Fitting a nanobody to a DUF4250 protein from Clostridioides difficile

The nanobody covered a largely helical surface of the target, a DUF4250 domain-containing protein from Clostridioides difficile, where charged side chains lay beside a patch of isoleucines and valines. All structures here were computed, and every change in binding was a prediction rather than a measurement.

Target sequence: MDRYTFDNLPIKEQIQYINNKLLEGNTLTNTCKDIGIGRTTIRNRFKQHGYEFNPTKKLYISIIEVVELESSSKVVRATLAMTIL

Starting nanobody: EVQLVESGGGLVQAGGSLRLFCAASGFTSSNSLTAWLRQAPGKRREWVALIWDDGSLSYADSVKDRFTISRDNAKNTVSLQMNSLKPEDTAIYFCARRDPGFRYLWGQGTQVTVSS

Predicted structure:
Amino acid sequence: MDRYTFDNLPIKEQIQYINNKLLEGNTLTNTCKDIGIGRTTIRNRFKQHGYEFNPTKKLYISIIEVVELESSSKVVRATLAMTIL
Amino acid sequence: EVQLVESGGGLVQAGGSLRLFCAASGFTSSNSLTAWLRQAPGKRREWVALIWDDGSLSYADSVKDRFTISRDNAKNTVSLQMNSLKPEDTAIYFCARRDPGFRYLWGQGTQVTVSS
Repeated sequence: MDRYTFDNLPIKEQIQYINNKLLEGNTLTNTCKDIGIGRTTIRNRFKQHGYEFNPTKKLYISIIEVVELESSSKVVRATLAMTIL
Repeated sequence: EVQLVESGGGLVQAGGSLRLFCAASGFTSSNSLTAWLRQAPGKRREWVALIWDDGSLSYADSVKDRFTISRDNAKNTVSLQMNSLKPEDTAIYFCARRDPGFRYLWGQGTQVTVSS
């Protein structure tokens, strides 16, 4: 995908495109090179929308998605903490 | 165990201001990513303001130019100054903090109610 086409995508579609390339086994470096965009530009753009690279999942993930996943176990965690304490 | 405690919530009239505080107890990294989240009744939880571990800031469009996040590393606290409050800002506000393992911890929340 060229730079002009990529930049005109909605931000969530930009993130999905990058993540799909990473899932296919491409590096972020090569993906950015093929688009014609800097890695730092991608990182800063995605941060402004609440996304960061997660080193465990090796993808850009929204911080709200991470909190929501932890929320589904928050009742269990709170109960365990109260029991242990 | 690390615990986060939110404070500073309350009832305020539209156009007013509040300052929220997020204090960590136990061991935490002073430069960890910290997020303010909110959840209004019947709505999905949303992020509001972020202070990243490199000190850069991000704001949701709905609060941009009205809310200011800041960090006091000496006190291991993060605050959220909320100005020009609107009834739609009514929510429970949570602070969440990323530990070194990229897991989030959050507190019980503090209620903010903005009356018209």

At the start, the binder's CDR2 lay against target K47, Q48, E52 and I63, while CDR3 reached target E52, P55, I63, V66 and V67. Binder framework residues L37, R45, W47 and W106 also met the target. Each candidate was made from the best design so far, called the parent sequence, and compared with it.

The first candidate, L33->F/R103->N/Y104->F, was predicted to bind worse. Binder Y104 in CDR3 had hydrogen-bonded to target E52 and rested against I63, V66 and V67, whereas binder L33 in CDR1 and R103 in CDR3 only grazed the target. Phenylalanine lacks tyrosine's hydroxyl, a plausible cost, but the candidate could not be placed reliably on the target and the substitutions were not tested separately.

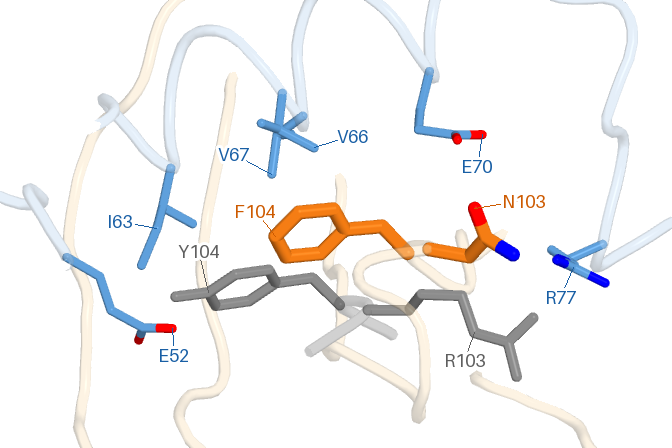
Y104->F and R103->N with target E52, I63, V66, V67, E70 and R77; old side chains are gray, new ones orange and target residues blue. The close-ups each come from a single predicted structure, whose polar contacts are dashed; some don't hold up in repeat predictions, and the text doesn't count them.

R98->H, in CDR3, came out behind in the prediction. The arginine had formed a salt bridge with target E52. No dependable complex emerged with histidine, which is shorter and mostly neutral, so it probably could not replace that pairing.

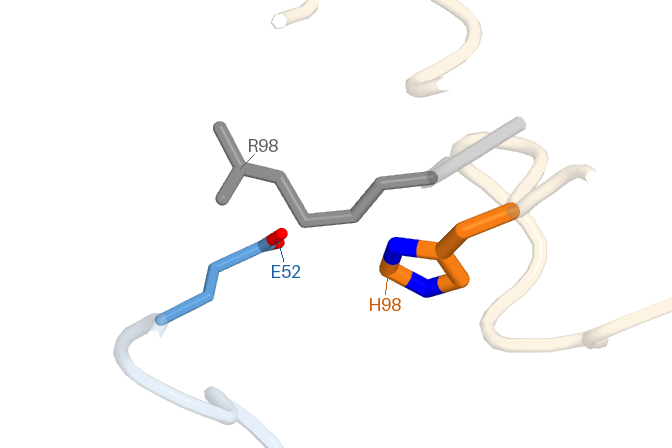
R98->H beside target E52.

L33->Y was predicted to impair binding. The leucine had only brushed target E52 and I63, and the tyrosine's contacts were uncertain. A light contact need not mean spare room, and the ring may have crowded its neighbours.

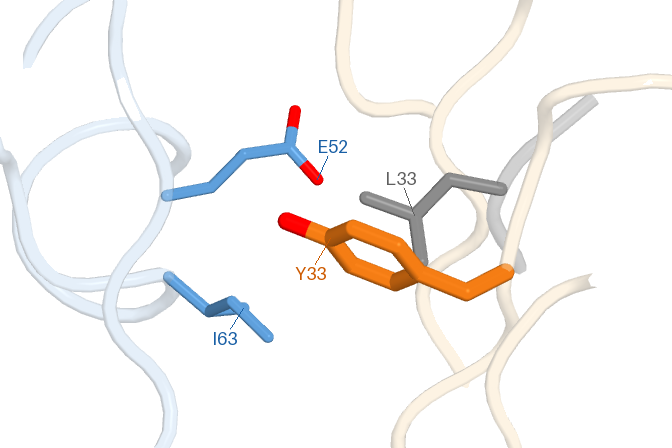
L33->Y with target E52 and I63.

With L57->Q in CDR2, the nanobody was predicted to bind worse. The leucine had made a backbone hydrogen bond to target Q48, which glutamine could in principle also make. That contact did not explain the loss, and the new complex was too uncertain to interpret.

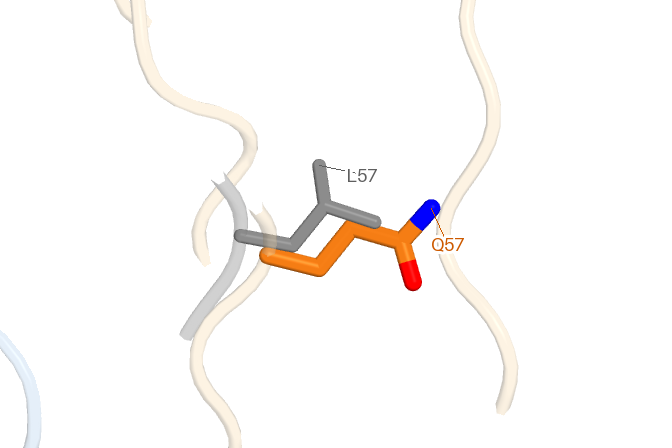
L57->Q, with no target residue close enough to draw.

Y59->F came out about level in the prediction and was not kept. Neither ring at this CDR2 position held a steady contact with the target, so the hydroxyl seemed dispensable. Binder D54 gained a salt bridge to target R43, without a clear overall benefit.

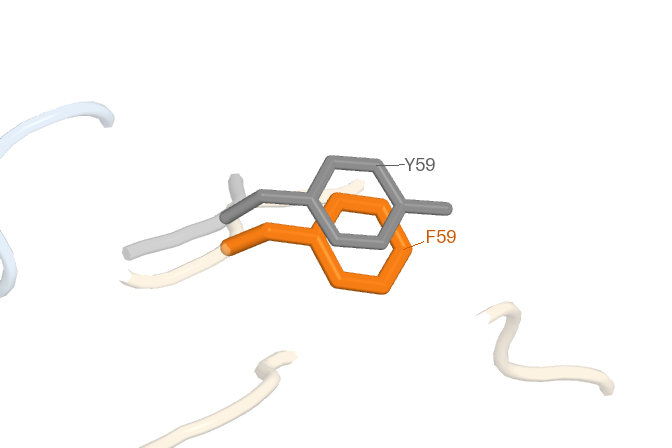
Y59->F, with no target residue within drawing range.

R98->Y was predicted to impair binding. It removed the positive charge facing target E52 and left no trustworthy binding geometry. Together with the histidine result, this suggested that a polar ring was a poor substitute for arginine's reach and charge.

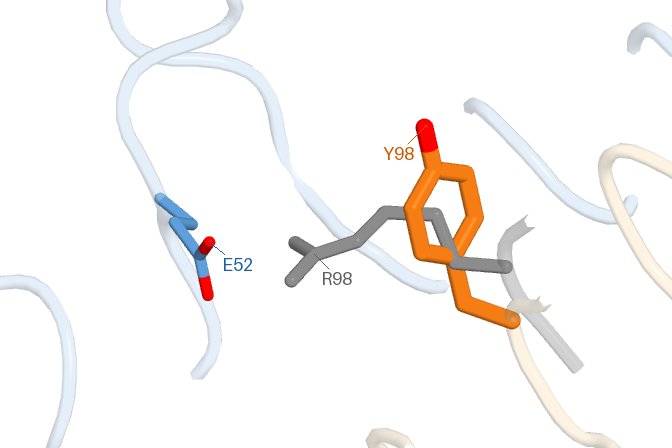
R98->Y beside target E52.

W52->I/S58->Q/F102->M came out behind in the prediction. In CDR2, W52 had lain across target K47, E52 and I63, and binder S58 had hydrogen-bonded to the K47 backbone. In CDR3, F102 had rested on target P55. Losing tryptophan's broad face may have hurt, but the new contacts were unresolved and no substitution could be singled out.

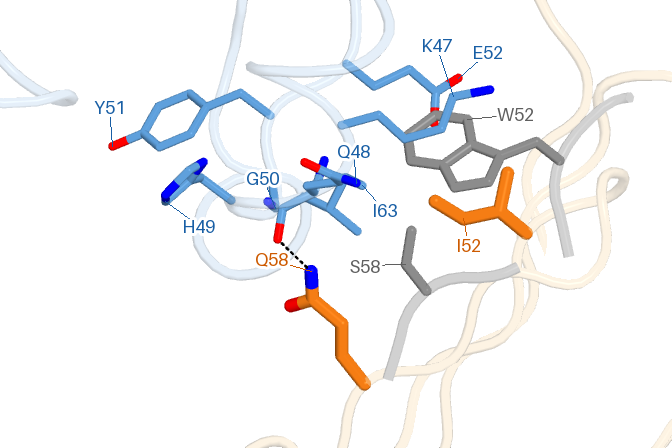
W52->I and S58->Q with target K47 through E52 and I63.

The candidate L50->F/F102->P/R103->M was predicted to bind worse. Binder L50 in CDR2 had touched target I63, binder F102 had met P55, and binder R103 had skimmed E70. With no reliable complex to inspect, crowding by phenylalanine and bending of CDR3 by proline both remained possible causes.

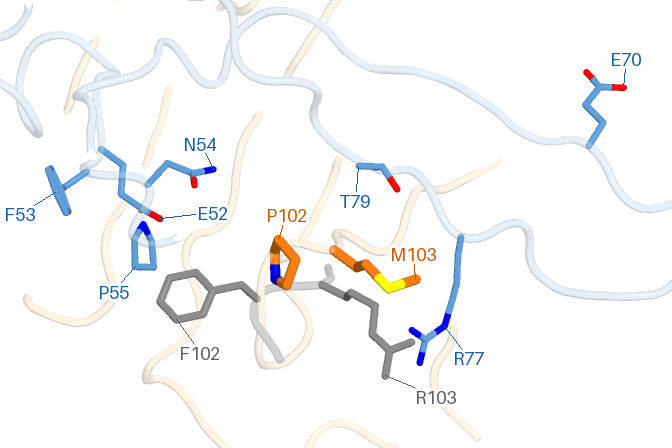
F102->P and R103->M with target E52 through P55, E70, R77 and T79.

S56->L/L57->T/F102->H was predicted to bind better and became the parent sequence. Binder position 56 traded a hydrogen bond to target K47 for packing against N44 and K47, plausibly because leucine suits lysine's long hydrocarbon stem. Binder T57 only grazed target Q48, and binder H102 brushed E52 instead of resting on P55.

The whole nanobody also shifted. Its R45 moved from target I64 to S71, its L37 left I64, and its W47 gave up H49 for I64 and a backbone hydrogen bond to E68. The gain could be credited only to the combination.

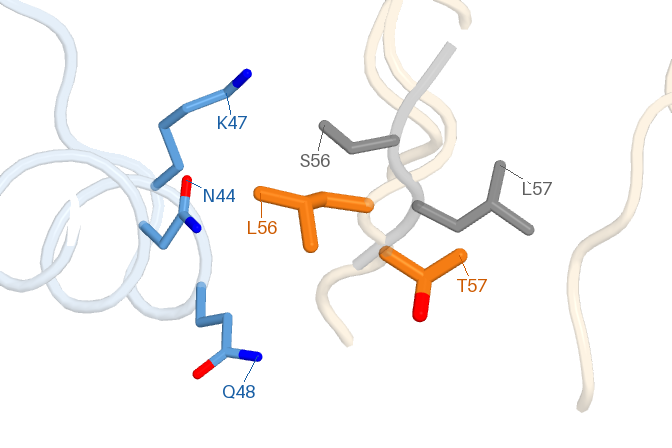
S56->L and L57->T with target N44, K47 and Q48.

Against this new parent sequence, L56->T came out behind in the prediction. Threonine is shorter and more polar, and probably could not cover target N44 and K47 as leucine had, although its own placement was uncertain.

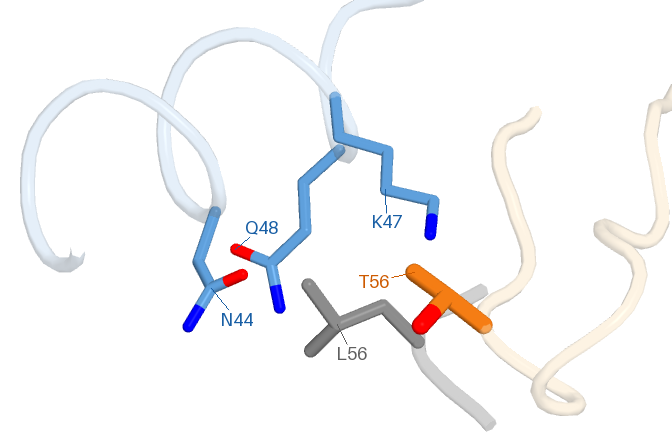
L56->T with target N44, K47 and Q48.

L50->Y/L56->F/R98->Y was predicted to bind far worse. Binder L50 had lightly touched target G50 and I64, binder L56 had covered N44 and K47, and binder R98 had paired with E52. No convincing complex remained. R98->Y had already been unfavourable alone, and the bulkier CDR2 rings may have added to the damage.

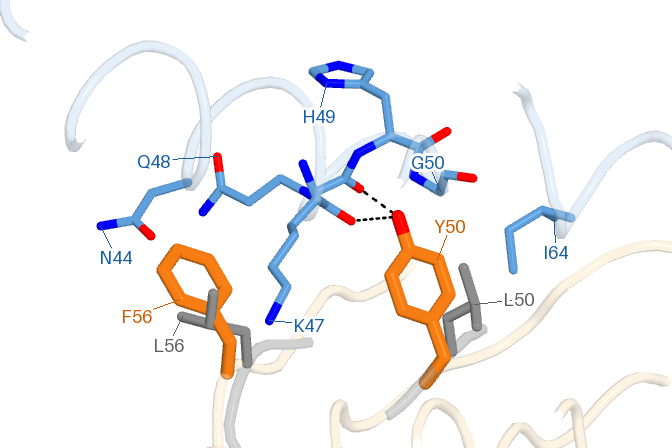
L50->Y and L56->F with target N44, K47 through G50, and I64.

L56->F/R103->K/Y104->L came out far behind in the prediction. In the parent sequence, binder R103 had no steady partner, while binder Y104 lay against target V67 and E70. Reshaping the packing at binder positions 56 and 104 therefore seemed the likelier cause, though the new contacts could not be established.

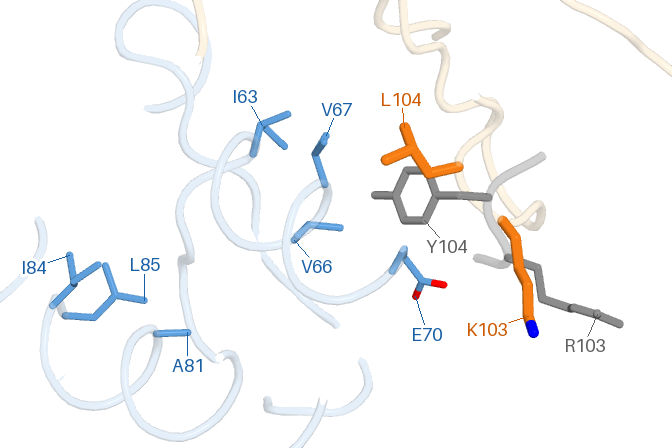
Y104->L and R103->K with target I63, V66, V67, E70, A81, I84 and L85.

D54->Y, in CDR2, was predicted to impair binding severely. The aspartate had formed salt bridges with target R43 and K47, and the tyrosine candidate had no well-defined placement. This basic patch appeared to favor a small acid over a large neutral ring.

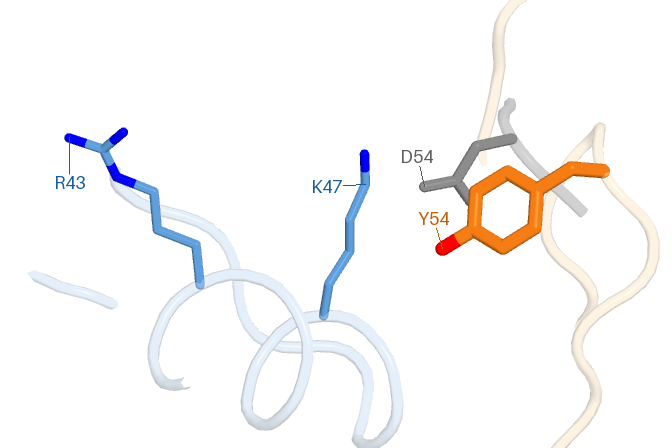
D54->Y with target R43 and K47.

With D54->T/L56->D/R98->S, the nanobody was predicted to bind far worse. The substitutions removed the charged partners of target R43, K47 and E52, along with the leucine covering N44 and K47. The new aspartate apparently could not compensate, and no credible complex was found.

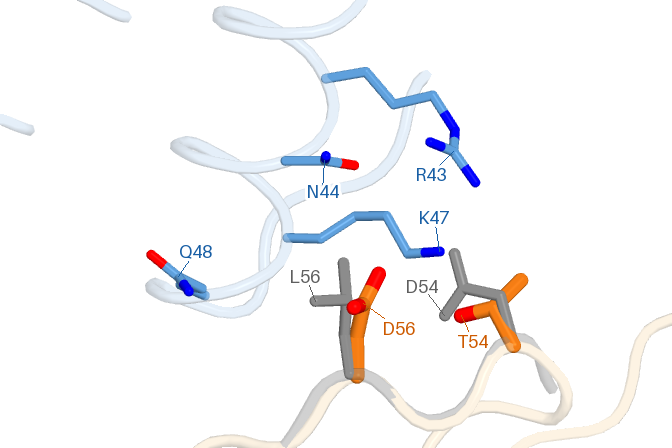
L56->D and D54->T laid onto the parent sequence's pose, with target R43, N44, K47 and Q48.

L50->I came out far ahead in the prediction and was carried forward. Where leucine had only skimmed target G50 and I64, isoleucine settled against I63. The nanobody shifted again: its L37 and R45 regained target I64 and its W47 regained H49, while the R45 contact with target S71 and the W47 contacts with target E68 disappeared. Isoleucine is the same size as leucine but branches nearer the backbone, so the gain probably came from shape, seating the binder better on the hydrophobic patch.

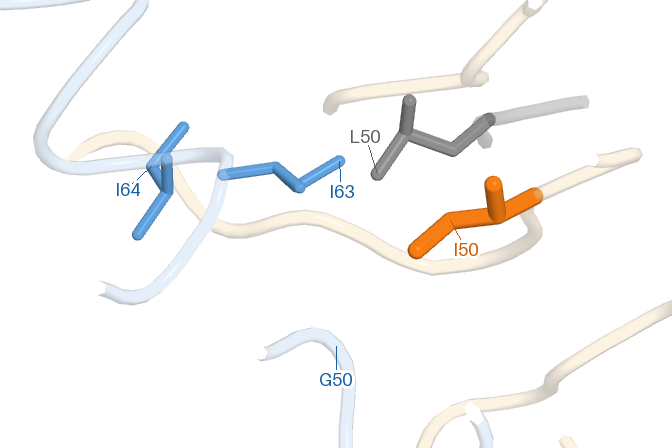
L50->I with target G50, I63 and I64.

R103->Y was predicted to bind worse than the updated parent sequence. The arginine had rested against target E70 and hydrogen-bonded to its backbone, despite sitting near the positive target R77. Tyrosine kept only the packing, and binder W52 lost contact with target G50. Those losses may have outweighed any relief from charge repulsion.

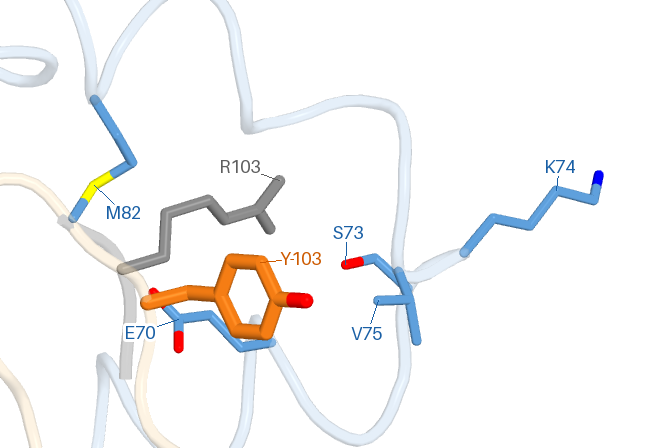
R103->Y with target E70, S73, K74, V75 and M82.

T57->I was predicted to improve binding and joined the parent sequence. Both residues made the same backbone hydrogen bond to target Q48. Elsewhere, binder W52 gained a hydrogen bond to the target K47 backbone, and binder W106 lost touch with target K74. The benefit was probably indirect: a hydrophobic side chain here may support the shape of CDR2, which would also fit the earlier setback with glutamine.

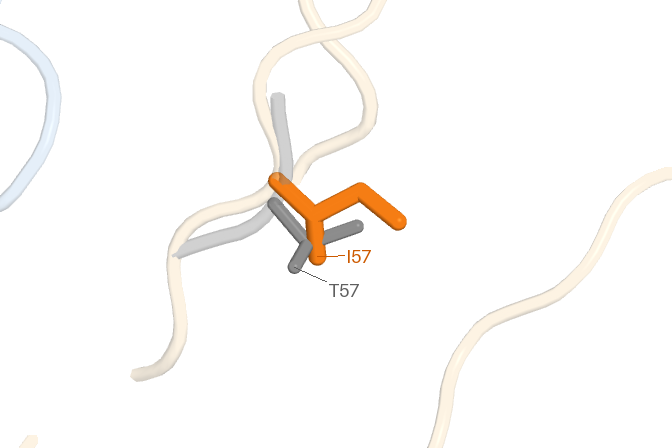
T57->I, with no target residue near enough to show.

W52->Q/R98->K/Y104->N came out far behind in the prediction. Binder W52 had spanned target K47, G50, E52 and I63, and binder Y104 had covered V66 and V67. Lysine preserved the charge facing target E52, but small amides would struggle to replace those rings. The complex was unresolved, and the blame could not be divided.

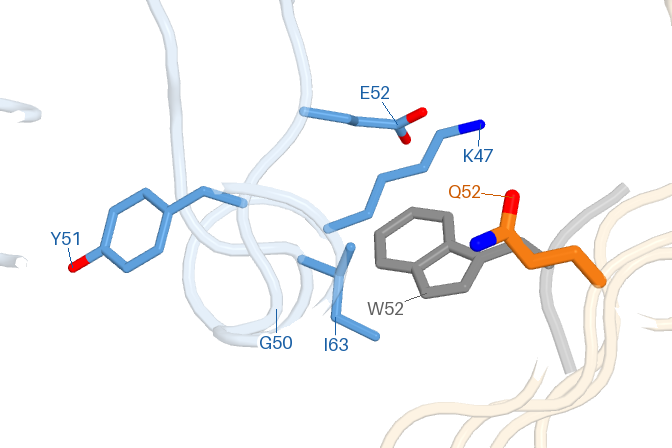
W52->Q laid onto the parent sequence's pose, with target K47, G50, Y51, E52 and I63.

A35->L/W52->Y/S58->D was predicted to impair binding greatly. Binder A35 in CDR1 had no steady target contact, while binder W52 and S58 both hydrogen-bonded to the target K47 backbone. Tyrosine would move the donor, aspartate's side chain normally cannot donate, and leucine might crowd the nanobody itself. Without a dependable structure, these remained possibilities.

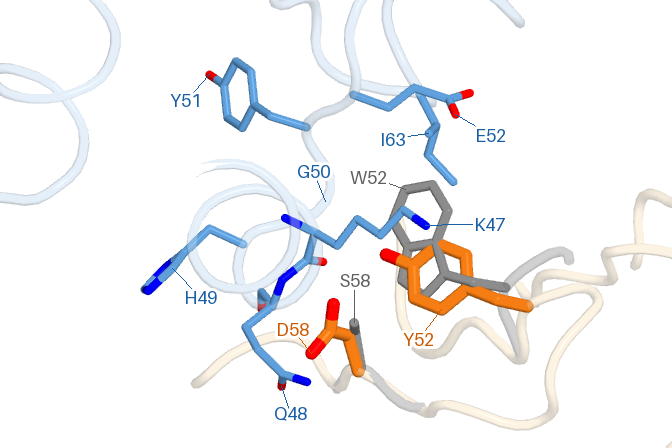
W52->Y and S58->D laid onto the parent sequence's pose, with target K47 through E52 and I63.

The best design overall carried L50->I/S56->L/L57->I/F102->H relative to the start. It was predicted to bind far better than the starting nanobody, and its interface was modelled with confidence.

Final sequence: EVQLVESGGGLVQAGGSLRLFCAASGFTSSNSLTAWLRQAPGKRREWVAIIWDDGLISYADSVKDRFTISRDNAKNTVSLQMNSLKPEDTAIYFCARRDPGHRYLWGQGTQVTVSS

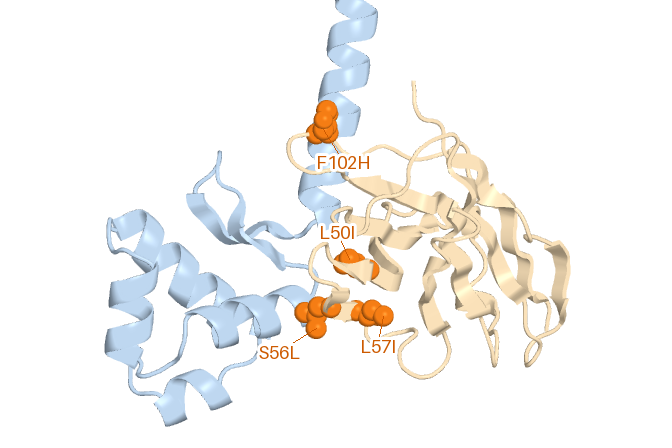
The whole final complex, with the target pale blue, the binder pale orange and side chains that differ from the start as orange spheres.

For this target, the predictions favored complementary charges beside closely fitted hydrophobic packing. On the binder, that meant an acid at 54 facing target K47, joined by binder D53 in the final model, and arginine at 98 facing target E52. Single substitutions supported isoleucine at binder position 50 against target I63, leucine at 56 over target N44 and K47, isoleucine at 57, and arginine over tyrosine at 103 beside target E70.

Binder W52 and S58 at the target K47 backbone, and binder Y104 over target V66 and V67, also looked worth keeping, although they were changed only in combinations. Binder framework residues L37, R45, W47 and W106 covered the area around target I64 and V67 but were never varied, and the contribution of binder H102 was never isolated. The predictions argued against removing the salt bridges, putting small polar residues at binder position 56, or introducing aromatic rings at 33 and, less certainly, at 50 and 56.